Designing a minibinder against an Oceanithermus DUF4388 protein

A phenylalanine sits on a helix of the target, with leucines and threonines around it and charged side chains farther out. The target is a DUF4388 domain-containing protein from Oceanithermus, possibly just one domain of it, and the binder is a 72-residue minibinder. All structures and outcomes here are computed, and none is measured.

The target sequence: MELSGNLKELDFAQLVALIANMEGVLELWNLPRRRSAQLFIKRKKLRCVRMNGAFLDPLQAKALMAELAAGTQAAFEFTAKPFRTPCDPPLNWPLDKLLLTVFTQYDERLRYLDRLPDPDRRFRLTALANPDGSLFLRAAGPLLLRDEGATAREIAHDLRLPLDQVRYYLHKLLQRDKVEPAK

The starting binder: MIDLSKDYSLKELIEIRRELQEAARKDPELIASLIDENLGGKINVKKIDPEDALEQIDISDLVKVYKAFKKR

Folding the sequences together gives this model.
Amino acid sequence: MELSGNLKELDFAQLVALIANMEGVLELWNLPRRRSAQLFIKRKKLRCVRMNGAFLDPLQAKALMAELAAGTQAAFEFTAKPFRTPCDPPLNWPLDKLLLTVFTQYDERLRYLDRLPDPDRRFRLTALANPDGSLFLRAAGPLLLRDEGATAREIAHDLRLPLDQVRYYLHKLLQRDKVEPAK
Amino acid sequence: MIDLSKDYSLKELIEIRRELQEAARKDPELIASLIDENLGGKINVKKIDPEDALEQIDISDLVKVYKAFKKR
């Protein structure tokens, strides 16, 4: 089975609901900056995400999913066919939980639009943070544990994440006193 | 909108999680006890902040916690 279209006409959440129970590859192209991506879906789970030929790590994959949930335009084609999982380790994320997470982030980012921290403001972890408490803390922790801390711009560059996504994560951590301004 | 559970739409589940997470910020011990009591120890509430735990559990478990929260 093949399904093709454009996310302008069938949004990402609706598309995922149609294909979630299938096994196949969702191809996306004409993403901003002329990116292309492939989402490998099997038994209601996201198995792998590839973008511009490279498999994304978990945090990068979640960032792309959040971008799609936010209404980023793309053309798509889903092909229902078996595949051998091409990434190692696989993401193995239930699609329903993933959708709830990324659409919550989209909704919250709209609420916080003007309050995201300046990209060049420095933050460091507080004693309240568990460095293993989230994917973001695990990845950004080495930078945030430094005496000088890190900025959103430095974290986004080092982890190859969208700047505004990192600003969002830092905002959430600030709200919970898990990061603090550094000098 | 998409229904991710038999009881609630995606839109409703977003608000449910937000409500529970706000409650967890105000009374973390209450939400930790609801998680522990209703999810059979799937989540070690002594090691994971209840607000973070609400993001880690599956949707059926989120709904169980919510229903217990509203019964109070």
């Amino acid at each position: 089975m093949e399904l093709s279209g454009n996310l302008k006409e069938l949004d990402f959440a609706q598309l995922v609901a149609l294909i979630a129970n299938m096994e196949g590859v969702l191809e996306l192209w004409n993403l901003p900056r002329r990116r292309s991506a492939q989402l490998f879906i099997k038994r209601k789970k996201l198995r792998c995400v590839r973008m511009n030929g490279a498999f994304l790590d978990p945090l990068q994959a979640k960032a792309l999913m959040a971008e799609l949930a936010a209404g980023t335009q793309a053309a798509f084609e889903f092909t229902a066919k078996p595949f051998r999982t091409p990434c190692d380790p696989p993401l193995n994320w239930p699609l329903d939980k993933l959708l709830l997470t990324v659409f919550t982030q989209y909704d919250e980012r709209l609420r916080y639009l003007d309050r995201l921290p300046d990209p060049d403001r420095r933050f460091r972890l507080t004693a309240l943070a568990n460095p293993d408490g989230s994917l973001f803390l695990r990845a950004a922790g080495p930078l945030l544990l430094r005496d000088e801390g890190a900025t959103a711009r430095e974290i986004a560059h080092d982890l190859r994440l969208p700047l505004d996504q990192v600003r969002y994560y830092l905002h959430k951590l600030l709200q919970r006193d898990k990061v603090e301004p550094a000098k | 909108m998409i229904d991710l559970s038999k009881d609630y739409s995606l839109k409703e589940l977003i608000e449910i999680r937000r409500e529970l997470q706000e409650a967890a910020r105000k009374d973390p011990e209450l939400i930790a006890s609801l998680i522990d009591e209703n999810l059979g120890g799937k989540i070690n509430v002594k090691k994971i902040d209840p607000e973070d735990a609400l993001e880690q559990i599956d949707i059926s478990d989120l709904v169980k916690v919510y229903k217990a929260f509203k019964k109070r």

Each variant is made from the best design so far, called the reference, and compared with it.

We begin with Ile14Arg, in the binder's first helix, where the isoleucine rests against the target's Phe103 and Thr104. Does it reduce the binder's predicted hold on the target? Yes, greatly. No reliable bound arrangement emerges, probably because a long, charged side chain suits this largely nonpolar spot poorly. The starting design remains the reference.

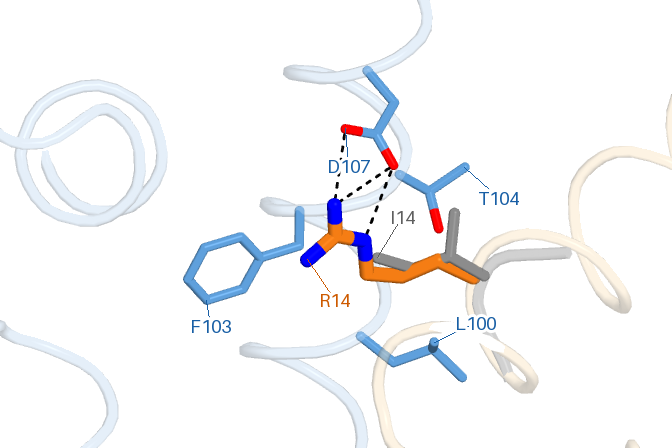
Ile14Arg beside the target's Leu100, Phe103, Thr104 and Asp107, with the old side chain gray, the new one orange and target residues blue. The close-ups each come from a single predicted structure, whose polar contacts are dashed; some don't hold up in repeat predictions, and the text doesn't count them.

Ile14Val changes the same isoleucine on Phe103 and Thr104. True or false: it would cost the binder some binding. False; predicted binding is retained. Valine keeps both contacts and also touches the target's Asp107, so the methyl group it lacks seems dispensable. With no clear gain, it is not adopted.

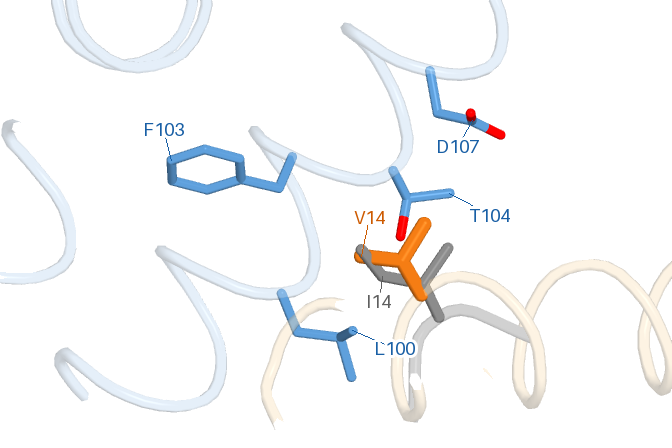
Ile14Val with the target's Leu100, Phe103, Thr104 and Asp107.

Glu51Trp, in the binder's third helix, replaces a glutamate that lies against the target's Arg176 and forms a salt bridge with it. Does this make a better binder? Yes, the prediction says it does. Tryptophan lies against both Lys172 and Arg176 of the target, although the binder's Asp52 loses its salt bridge to Lys178. A broad aromatic ring can cover the hydrocarbon stems of basic residues and attract their charges, which may outweigh the lost ion pairs. Trp51 joins the reference.

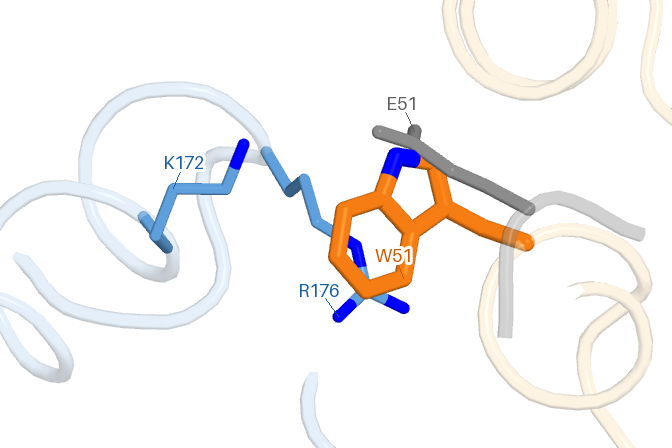
Glu51Trp with the target's Lys172 and Arg176.

Asp49Asn alters a nearby binder loop, where the aspartate forms salt bridges with the target's Arg176 and Lys178. Is this variant expected to bind worse? Yes, far worse, and the complex can no longer be modelled with confidence. Asparagine has nearly the same shape but no charge, which suggests that the negative charge matters here. Asp49 stays.

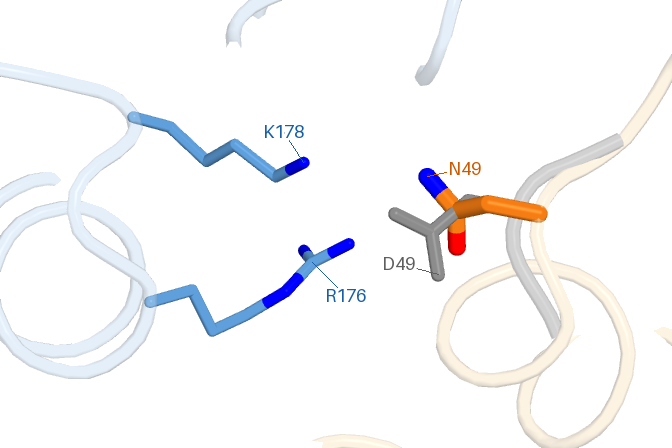
Asp49Asn laid onto the earlier design's pose, with the target's Arg176 and Lys178.

In the same loop, Lys47Asn replaces a lysine with no consistent target contact. How would a binder carrying it fare? Likely on par with the reference. Asparagine finds no lasting partner either, so the position appears to lie outside the interface. The reference is unchanged.

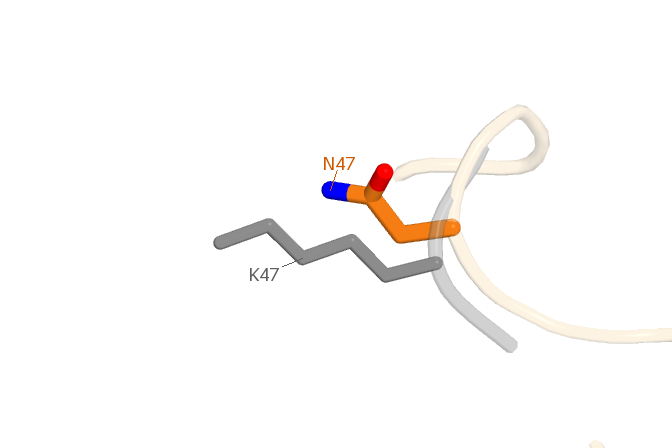
Lys47Asn, with no target residue close enough to draw.

Back in the first helix, Leu10Tyr replaces a leucine nestled against the target's Leu100 and Phe103. Does it weaken the modelled hold? Yes, by a large margin. Tyrosine still meets Phe103 but loses Leu100. Its rigid, hydroxyl-tipped ring probably cannot settle between the two as leucine does, and Leu10 is kept.

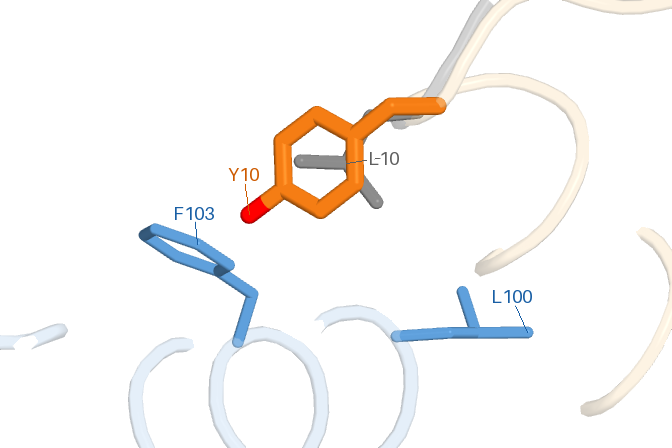
Leu10Tyr with the target's Leu100 and Phe103.

Arg18Leu lies farther along that helix. In the reference, the arginine forms salt bridges with the target's Asp107 and Glu108, while pressing against the like-charged Arg111. True or false: the substitution would cost some binding. False; the binder is predicted to gain. Leucine sits against Thr104 and Glu108, and the binder's Arg17 shifts its hydrogen bond from Thr104 to Thr101. Relief from repulsion, together with nonpolar packing, may be worth more than the two salt bridges. Leu18 is carried forward.

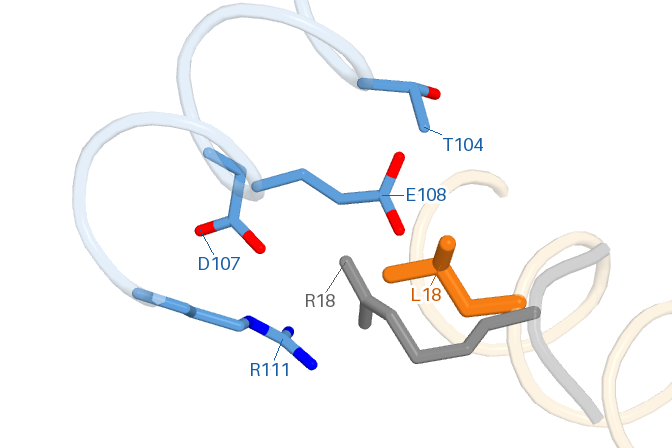
Arg18Leu with the target's Thr104, Asp107, Glu108 and Arg111.

Ile57Ala shortens a binder loop residue that only grazes the target's Lys97. Does it make a better binder? No, the predicted binding is about the same. Alanine brushes Lys97 just as lightly, so the larger side chain apparently adds little. The reference keeps Ile57.

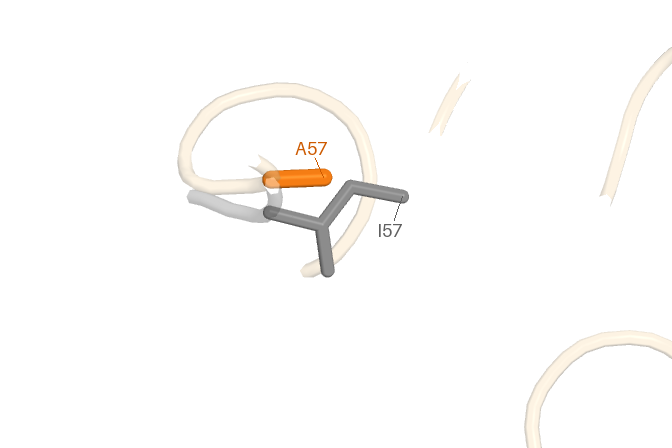
Ile57Ala, with no target residue near enough to be shown.

Ile59Ala makes the same exchange in the binder's fourth helix, where isoleucine packs against the target's Asp96 and Leu100. Is this variant expected to bind worse? Yes, much worse. Alanine loses Asp96 and scarcely reaches Leu100, probably leaving a gap in the nonpolar contact. Ile59 stays. What a shorter side chain costs seems to depend on how much the original covered.

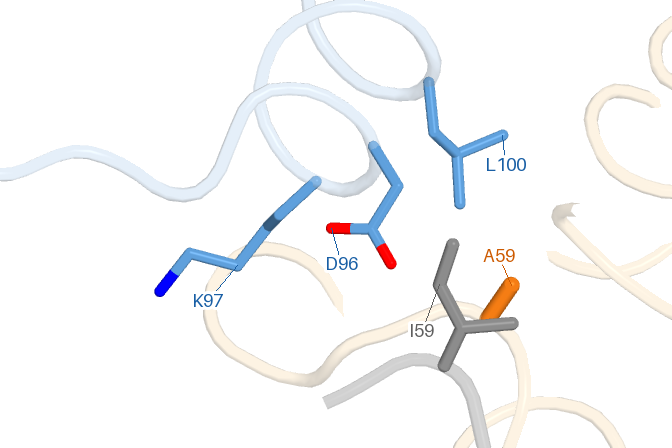
Ile59Ala with the target's Asp96, Lys97 and Leu100.

The next variant combines Ile14Val and Leu18Ile. In the reference, Ile14 touches the target's Phe103, Thr104 and Asp107, and Leu18 touches Thr104 and Glu108. How would the binder fare with both? Likely better than the reference. Val14 keeps the same partners, while Ile18 adds Asp107 and Arg111. Elsewhere, the binder's Ile2 gains contacts with the target's Ala20, Leu95 and Asp96. Valine alone made little difference earlier, but Ile18 is not tested alone, so the gain belongs to the pair, which may seat the helix more snugly. Both enter the reference.

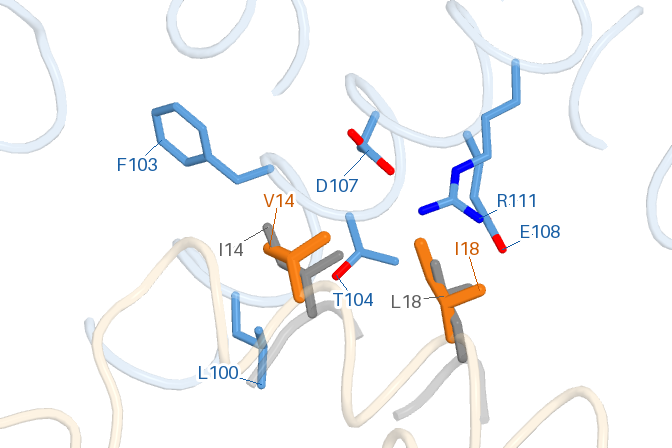
Ile14Val and Leu18Ile with the target's Leu100, Phe103, Thr104, Asp107, Glu108 and Arg111.

Trp51Asp replaces the binder's ring on the target's Lys172 and Arg176 with a short acid. Does it reduce the predicted hold? Yes, the hold is reduced. Aspartate touches Arg176 and forms a salt bridge with it, but loses Lys172. As with the original glutamate, an ion pair seems to be worth less here than broad coverage. Trp51 remains.

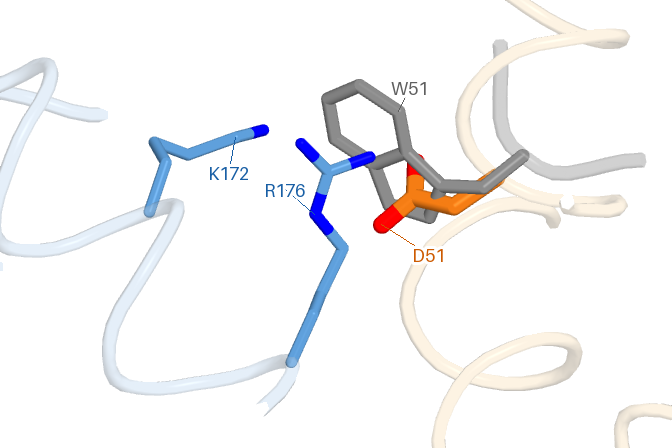
Trp51Asp with the target's Lys172 and Arg176.

Arg25Glu reverses the charge of a residue in the binder's first helix that leans on the target's Gln175. True or false: it would cost some binding. True; binding is predicted to drop. Glutamate only skims Lys172, Gln175 and Arg176. An acid might seem suited to these basic neighbors, but it forms no salt bridge and may be too short to pack as arginine does. Arg25 is retained.

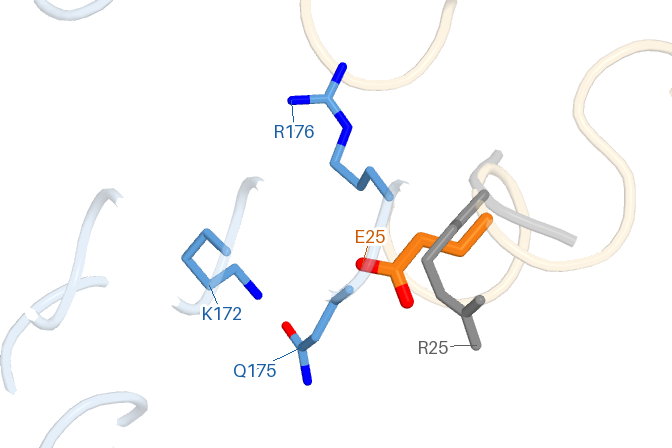
Arg25Glu with the target's Lys172, Gln175 and Arg176.

Gln56Glu, in the binder's third helix, changes a residue linked to the target's Lys97 by a backbone hydrogen bond. Does it make a better binder? No, the prediction is essentially no different. The bond persists, as one might expect of a main-chain interaction, and the new charge makes no salt bridge. The reference stands.

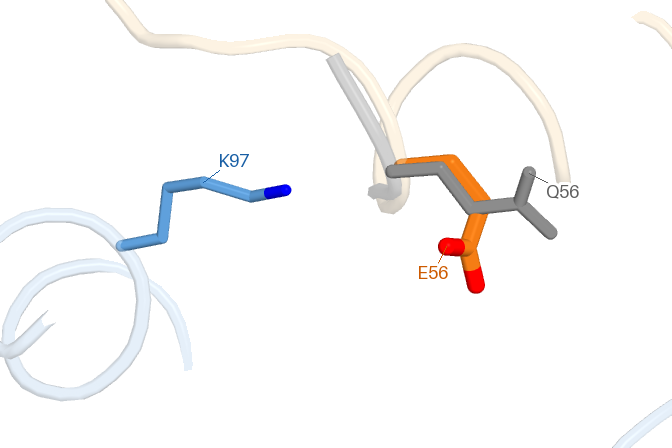
Gln56Glu with the target's Lys97.

Gln21Asn shortens a residue of the binder's first helix that has no stable partner on the target. Is this variant expected to bind worse? No, about equally. Asparagine gains a hydrogen bond to the target's Glu108, while the binder's Ile18 loses contact with Thr104. The two effects may cancel, or both may be small. Gln21 stays.

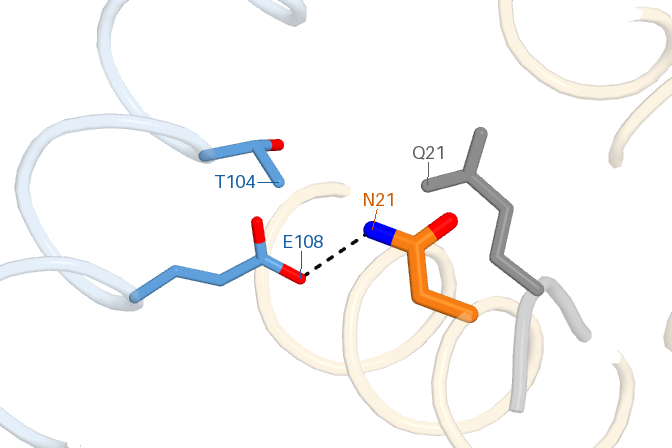
Gln21Asn with the target's Thr104 and Glu108.

Val14Phe puts a ring where the binder's valine meets the target's Phe103, Thr104 and Asp107. How would this binder fare? Likely far worse than the reference, with no dependable placement on the target. Phenylalanine is nonpolar, but it is probably too bulky for the space. The valine is kept.

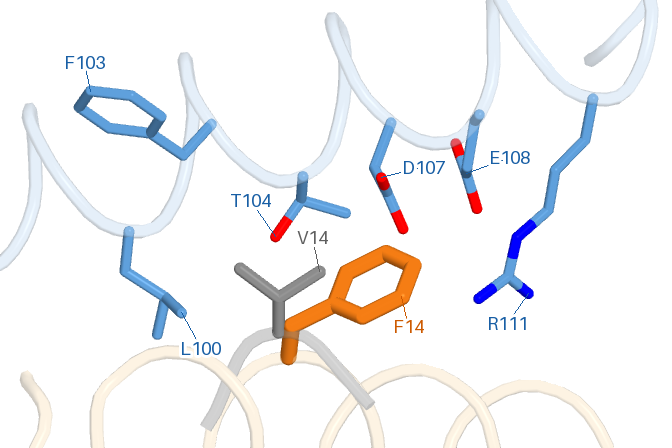
Val14Phe with the target's Leu100, Phe103, Thr104, Asp107, Glu108 and Arg111.

Trp51Asp now comes together with Ile57Ala. The tryptophan covers the target's Lys172 and Arg176, and the isoleucine lightly touches Lys97. Does the pair weaken the predicted hold? Yes, it does. Asp51 touches only Arg176, this time without a salt bridge, and Ala57 still grazes Lys97. The binder's Arg25 also ends up near the like-charged Lys172. Since Trp51Asp alone was worse and Ile57Ala was neutral in an earlier reference, losing the ring is the likely cause. Neither is adopted.

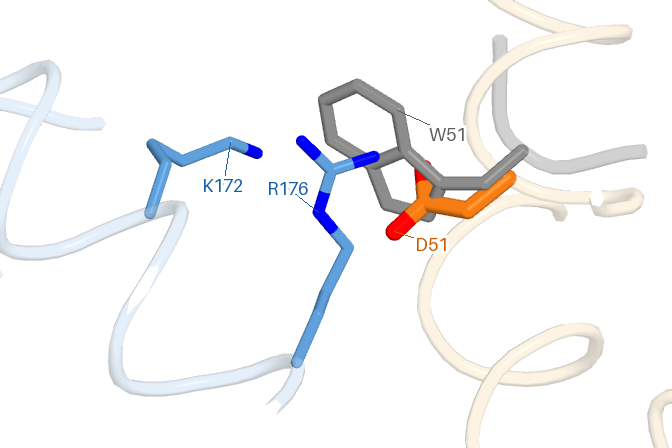
Trp51Asp with the target's Lys172 and Arg176.

Val14Leu adds one carbon to the binder residue on the target's Phe103, Thr104 and Asp107. True or false: it would cost some binding. True; the predicted loss is large, and no trustworthy complex results. Size alone cannot explain this, because leucine is an isomer of the tolerated isoleucine. Valine and isoleucine branch right next to the backbone, whereas leucine, phenylalanine and arginine do not, so shape is the likelier requirement. Val14 stays.

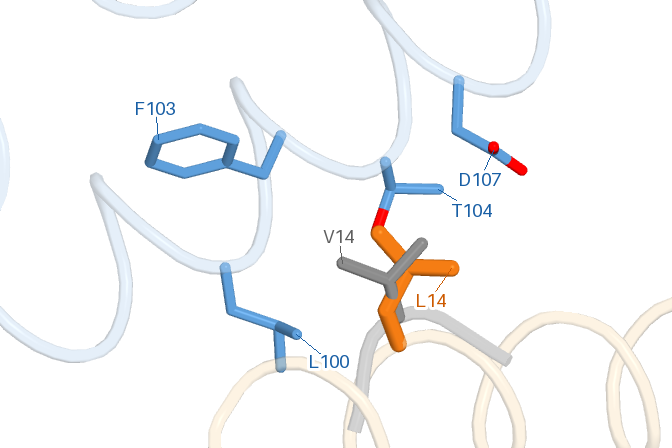
Val14Leu with the target's Leu100, Phe103, Thr104 and Asp107.

The best design overall carries Ile14Val, Arg18Ile and Glu51Trp relative to the start. It is predicted to bind far better than the starting binder, and its interface is modelled with confidence.

Its sequence: MIDLSKDYSLKELVEIRIELQEAARKDPELIASLIDENLGGKINVKKIDPWDALEQIDISDLVKVYKAFKKR

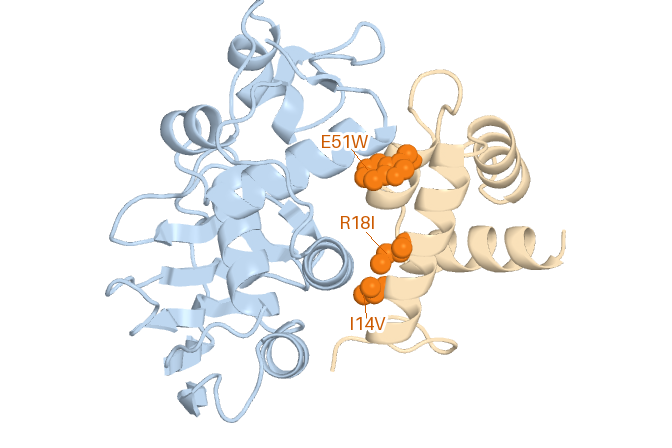
The final complex, with the target pale blue, the binder pale orange and the side chains that differ from the start as orange spheres.

The predictions favor a binder that fits closely over the target's Leu100, Phe103 and Thr104. That means leucine at binder position 10, valine or isoleucine at 14, and isoleucine at 59. At 18 they prefer an aliphatic side chain to arginine, with isoleucine alongside Val14 the best combination tried. Against the target's Lys172, Gln175 and Arg176, they favor a negative charge at 49, tryptophan at 51 and arginine at 25. The binder's Ile2 and Arg17 also contact the target but are untested, while positions 21, 47, 56 and 57 each tolerate the substitution tried.

The predictions argue against tyrosine at 10, arginine, phenylalanine or leucine at 14, alanine at 59, and removing the charge at 49. They also disfavor acids at 25 and 51, where packing against the target seems to count for more than matching its charge.